Substitutions in a nanobody designed against glutaredoxin

The target was glutaredoxin, with the sequence: MKQALVYSNGSQECERAKMVLEACGQEVREFLLGADFSDRQFRAEFGSEAEYPQVAIGLNHRGTLKETLKFMSDTGMFV

The starting nanobody, numbered sequentially along the chain, was: QVQLVESGGGLVQAGGSLRLSCAASGNILREYIMGWYRQTPGSQRELVATIISTRGGPAGNTNYVDSVKGRFTISGDNAKNTVYLQMSSLKPEDTAVYYCNLLDIDISDGGLYFYWGQGTQVTVSS

Computed backbone of the complex, before any changes:
């Protein structure tokens, strides 16, 4: 089973990211804003205009939910 | 809008079997995931099984929670947008409300659309 990471601000969009990853057999580890990291740390890592969530699959950062869905489609995770 | 119609729950003795059905209707995108989740009072819904589907295409990969592997089988009839959960060797700990879920995926827009059935009670007596 593959592992995925979700950097989350607790929004519905972040919950949707977790659910689609789990539905595709990923073990999701969630990092929560405020509990696990600060907004400043998030911006330092992902850029000043980065959106929530940010997703990694395995060891590779995939980006926003939209970017992650495209990656999942392109690599056959929806077949 | 997508509508889900569930059936097949009930009361069964431990070691028994049940088959749940869920039929989806409405405007489903090309790629979607159907599945079953379950919930006991005081707990969050737990993924039981999922099956990846393409409208009009062959059934895709399946995923299961470890506690049901070898006992439950999810399958689909893609022509009818219907999924089934064959539950065998049932245990009292399988007692829960089982919910059908459809996750509809819009790759081009990055949209995820979730639809839930009303749930069906499965009760396994010892």

All structures and changes in binding described here were computational predictions, and none was checked by experiment.

The first mutant, G110F in CDR3, left predicted affinity about the same. Glycine had only grazed target K66 and L69, whereas phenylalanine packed against both and against K70 and S73. However, binder I107 lost its packing on L69 and S73, and binder N61 lost a backbone hydrogen bond with target V79, so the ring may simply have traded some contacts for others. The starting design remained the running best.

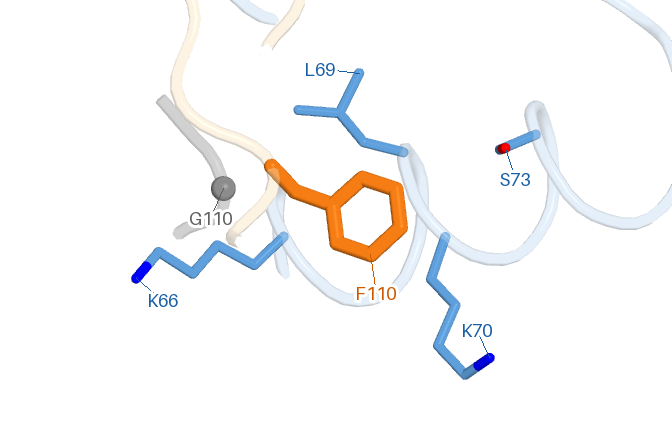
G110F with target K66, L69, K70 and S73, showing the old side chain in gray, the new one in orange and target residues in blue. These views use one predicted model apiece and draw its polar contacts as dashes; only those that persist from model to model count as bonds in the text.

Predicted affinity fell with I33L in CDR1. Leucine packed on target A23 and F78, as isoleucine had. The N61 backbone bond to V79 was lost, but the same loss had been tolerated in G110F. The contacts thus offered no clear explanation, although the site may prefer the β-branched shape of isoleucine. The substitution was dropped.

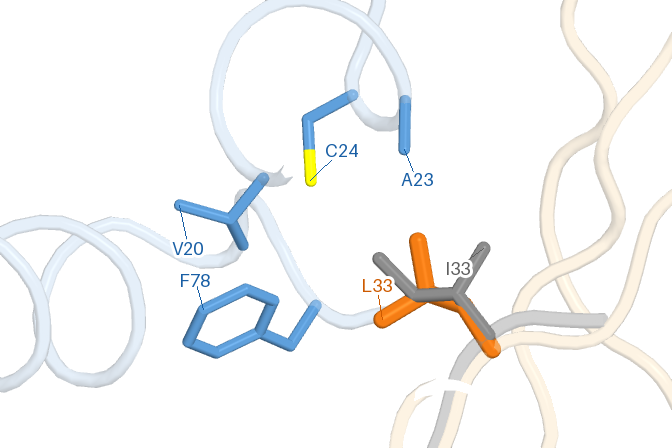
I33L with target V20, A23, C24 and F78.

Combining I52P and T54I in CDR2 with G111S in CDR3 raised predicted affinity. Proline kept the packing of I52 on target F78 and V79. T54 and G111 had brushed F78 and L69, respectively, and their replacements made no lasting contact. Elsewhere in the binder, E31 gained a hydrogen bond to target S73 and I105 gained packing on L69, while Y37 lost packing on M19. The loops may have settled into a better fit, but no single substitution could be credited. This mutant became the running best.

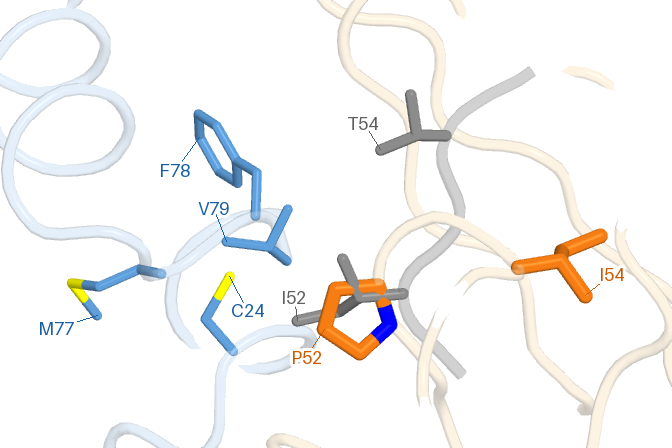
I52P and T54I with target C24, M77, F78 and V79.

S53K in CDR2, together with I105V and G110A in CDR3, caused a large fall in predicted affinity. Position 53 stayed at the margin of target F78, and A110 packed on K66, which glycine had only skimmed. V105 retained F78 but, being a methyl group shorter than isoleucine, no longer reached L69. That lost hydrophobic contact was a plausible cause, though the effects were not separated. None of the three was kept.

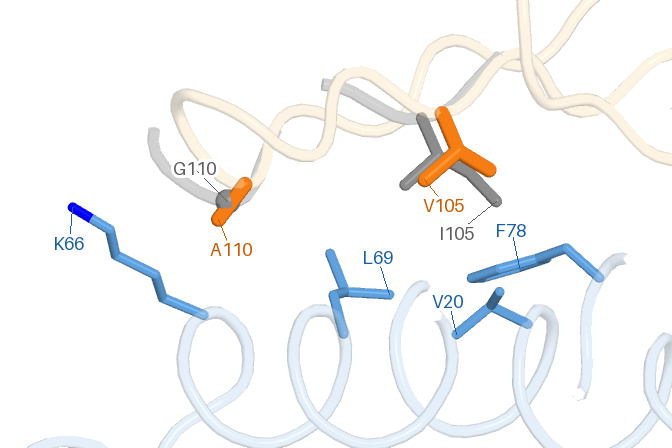
I105V and G110A with target V20, K66, L69 and F78.

D109Q in CDR3 made little difference to predicted affinity. Aspartate and glutamine both lay at the edge of target K66, suggesting that the negative charge contributed little despite the nearby lysine. The hydrogen bond from binder E31 to target S73 disappeared without evident cost. The running best was unchanged.

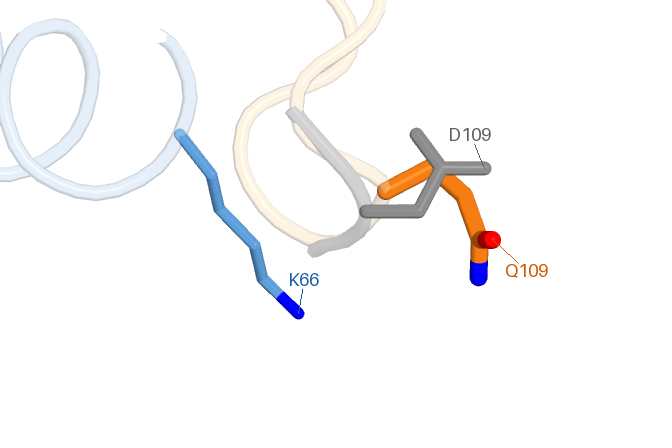
D109Q with target K66.

With D109Y, predicted affinity again held steady. The aromatic ring made no more than the glancing contact with target K66 that aspartate had made, consistent with a peripheral position that accepts varied side chains. D109 was retained.

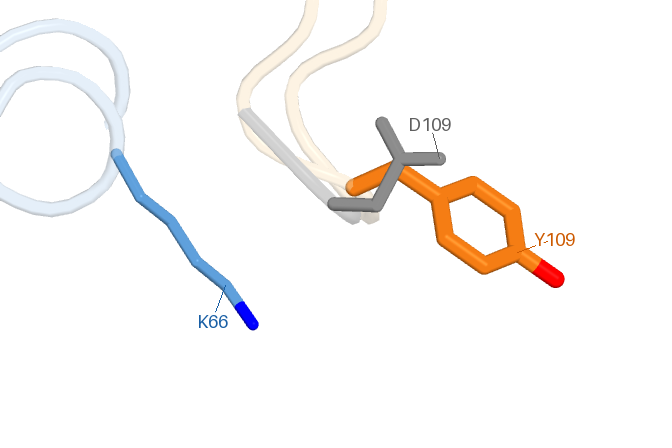
D109Y with target K66.

The CDR1 substitution Y32Q had no appreciable effect on predicted affinity. Both residues made only marginal contact with target F78, so the tyrosine ring probably did little at the interface. The substitution was not carried forward.

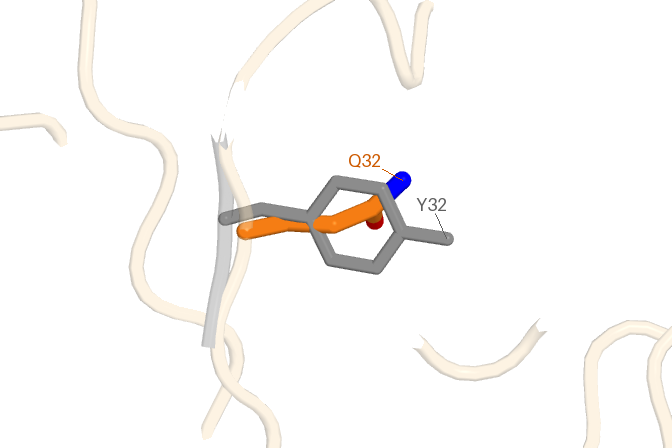
Y32Q, with no target residue near enough to be drawn.

Predicted affinity fell sharply with I33N. Isoleucine had packed on target A23 and F78, but the mutant could not be placed on the target reliably, so its contacts were unknown. An amide is poorly suited to burial between a methyl group and an aromatic ring, and this result, with that of I33L, suggested that both hydrophobicity and shape mattered here. I33 was retained.

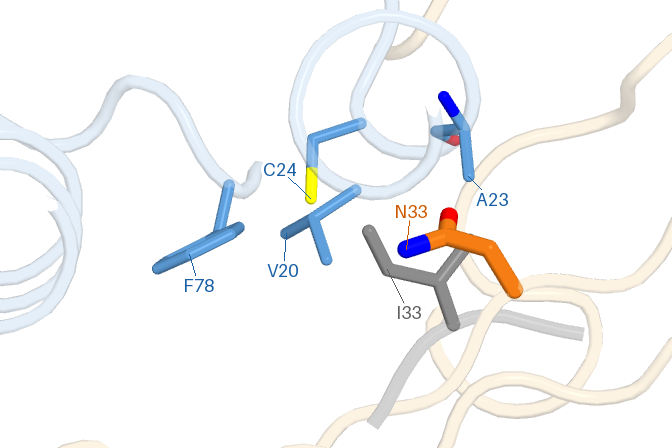
I33N with target V20, A23, C24 and F78.

F114P in CDR3 produced a rise in predicted affinity. Proline packed on target R16 and M19, as phenylalanine had. In addition, binder L103 gained packing on M19, and the backbone of binder L112 formed a hydrogen bond to R16. The smaller ring, which also restricts the backbone, may have let CDR3 sit more snugly against this target helix. The mutant became the running best.

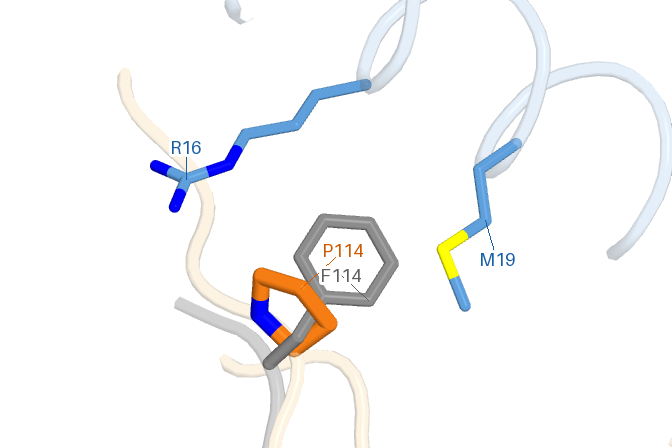
F114P with target R16 and M19.

The CDR3 triple mutant D109Q, L112V and P114T left predicted affinity essentially unchanged. Position 109 remained on the fringe of target K66. V112 kept the backbone hydrogen bond and packing with R16 but exchanged V20 for L69, while binder I105 picked up V20. T114 retained M19 and lost the packing that proline had made on R16. Gains and losses may have cancelled, and the combination was not adopted.

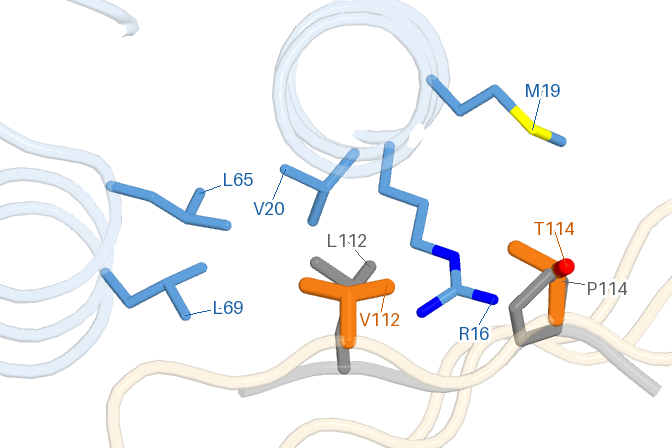
L112V and P114T with target R16, M19, V20, L65 and L69.

When I33T, P52V and G110N were introduced together, one in each CDR, predicted affinity fell steeply. Previously I33 had packed on target A23 and F78, P52 had packed on F78 and V79, and G110 had lightly touched L65, K66 and L69. No dependable binding geometry emerged for the mutant. Given the result with I33N, the polar threonine at position 33 was a likely contributor, but it was not tested alone. All three were discarded.

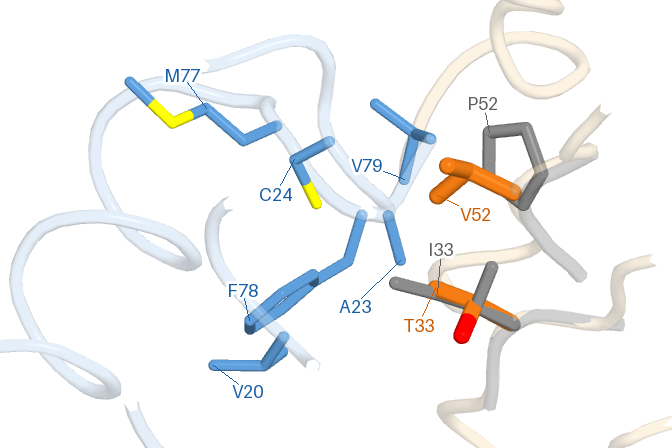
I33T and P52V, laid onto the earlier design's pose, with target V20, A23, C24, M77, F78 and V79.

P52K in CDR2, with L103V and G110L in CDR3, lowered predicted affinity substantially. Lysine kept target F78 but exchanged V79 for C24, bringing a charge to a largely nonpolar patch. V103 kept M19 and lost V20, while L110 packed on K66, L69 and K70, more closely than glycine had. Binder I33 also lost F78, I105 lost L69, and N61 lost a hydrogen bond to the backbone of target G76. The added packing at position 110 apparently could not offset this wider disruption, which could not be assigned to one substitution. The running best stood.

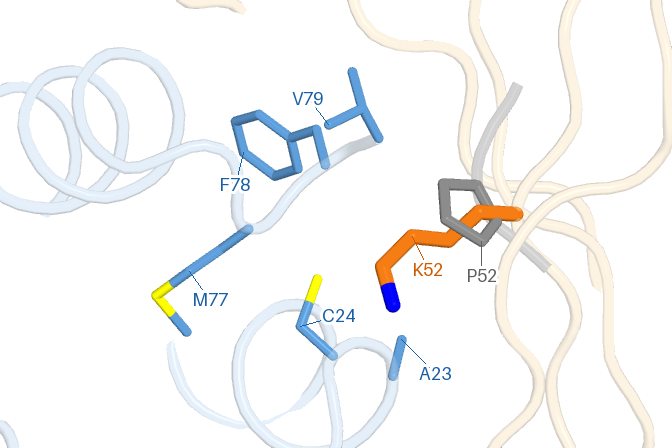
P52K with target A23, C24, M77, F78 and V79.

Predicted affinity neither rose nor fell appreciably with P52T. Threonine kept the packing on target F78 and added a hydrogen bond to its backbone, while binder I54 took over the contact with V79. Against this, binder N61 lost its bond to G76 and I107 lost packing on K70. A small polar residue therefore seemed tolerable here, perhaps because its hydroxyl found a partner. P52 was retained.

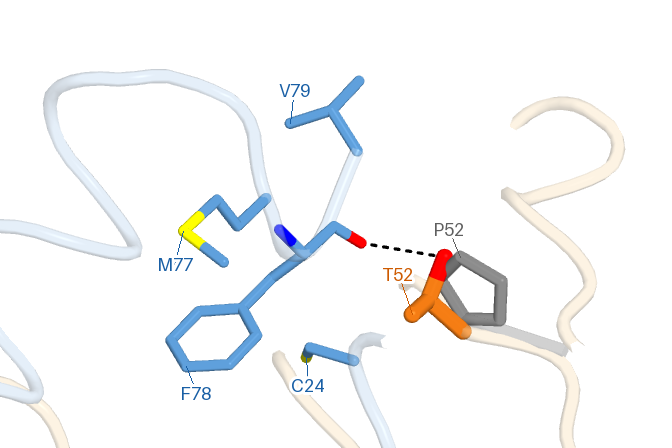
P52T with target C24, M77, F78 and V79.

Introduced alone, L112V raised predicted affinity. Valine preserved the backbone hydrogen bond to target R16 and leucine's packing on R16 and V20, and it also contacted L65 and L69. Binder I105 gained packing on V20. The compact side chain may have seated better between the two target helices. Since D109Q had been neutral by itself, P114T may have masked this benefit in the earlier triple mutant. L112V was incorporated into the running best.

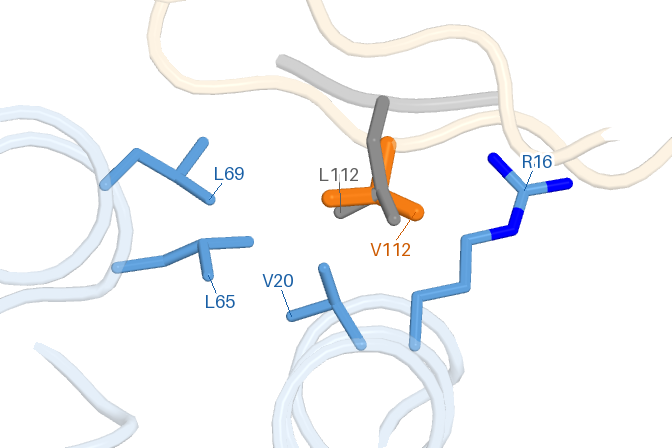
L112V with target R16, V20, L65 and L69.

A large fall in predicted affinity followed V112F. Phenylalanine packed on target R16, M19 and V20, but lost valine's contacts with L65 and L69 and the backbone hydrogen bond to R16. Binder Y37 lost M19, P52 lost V79 and I105 lost V20, although E31 formed a hydrogen bond to S73. The ring was probably too bulky for the site, in keeping with a predicted preference for valine over leucine and for both over phenylalanine. V112 was retained.

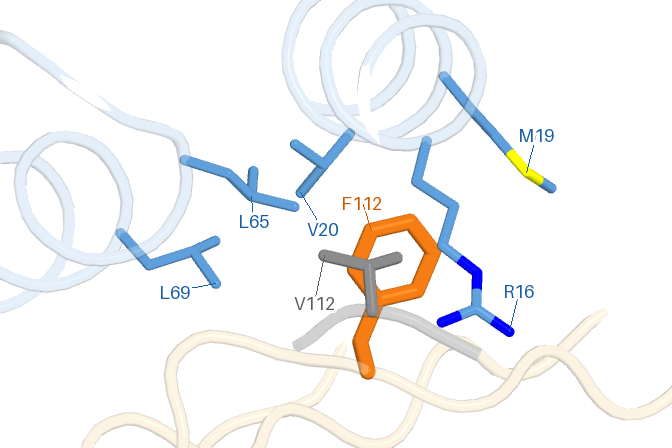
V112F with target R16, V20, M19, L65 and L69.

S53N in CDR2 gave no clear change in predicted affinity. Serine had grazed target F78, and asparagine grazed F78 and V79 without packing firmly on either. The substitution was not kept.

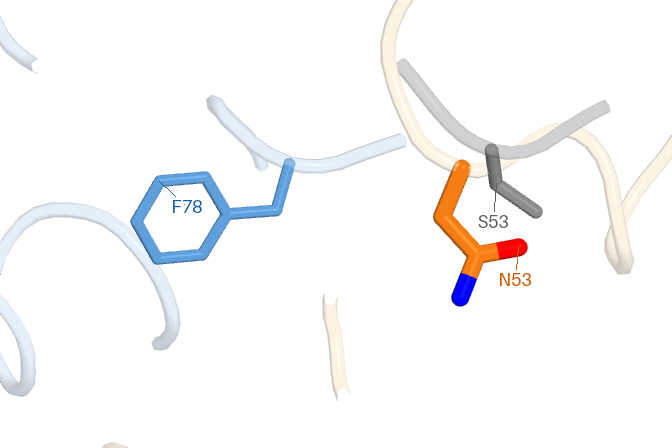
S53N with target F78.

The best design overall carried I52P, T54I, G111S, L112V and F114P. Its interface was modelled with confidence, and its predicted affinity was far higher than that of the starting nanobody. Its sequence was: QVQLVESGGGLVQAGGSLRLSCAASGNILREYIMGWYRQTPGSQRELVATIPSIRGGPAGNTNYVDSVKGRFTISGDNAKNTVYLQMSSLKPEDTAVYYCNLLDIDISDGSVYPYWGQGTQVTVSS

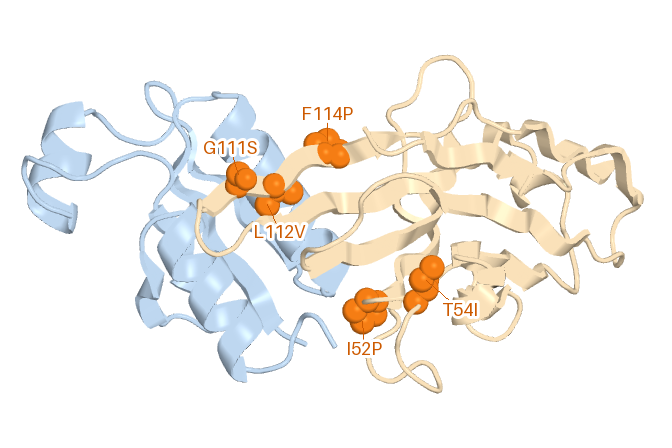
The final complex, with the target in pale blue, the binder in pale orange and the side chains that differ from the start as orange spheres.

Overall, the predictions favored closely fitting aliphatic side chains over the target's hydrophobic surface. Binder I33 covered target A23 and F78, and isoleucine was preferred there to both leucine and asparagine. Position 52, against F78 and V79, suited a compact residue such as proline or threonine. In CDR3, L103, I105 and I107 together covered target M19, V20, L69, K70, S73 and F78. Valine at 112 fitted among R16, V20, L65 and L69, and proline at 114 was preferred to phenylalanine against R16 and M19.

Several supporting contacts were never varied. Binder Y37 and W116 packed on target M19, L47 on E22 and Y113 on R16. T50 and N63 hydrogen-bonded to the backbone of target A23, N61 to that of G76, and the backbone of S108 to K66.

The predictions argued against a polar residue at binder position 33 and a bulky ring at 112. Lysine at 52 or 53 and shortening of L103 or I105 were also suspect, although they were tested only in combinations. Changes at the peripheral positions 32 and 109, asparagine at 53 and added bulk at 110 brought no predicted gain.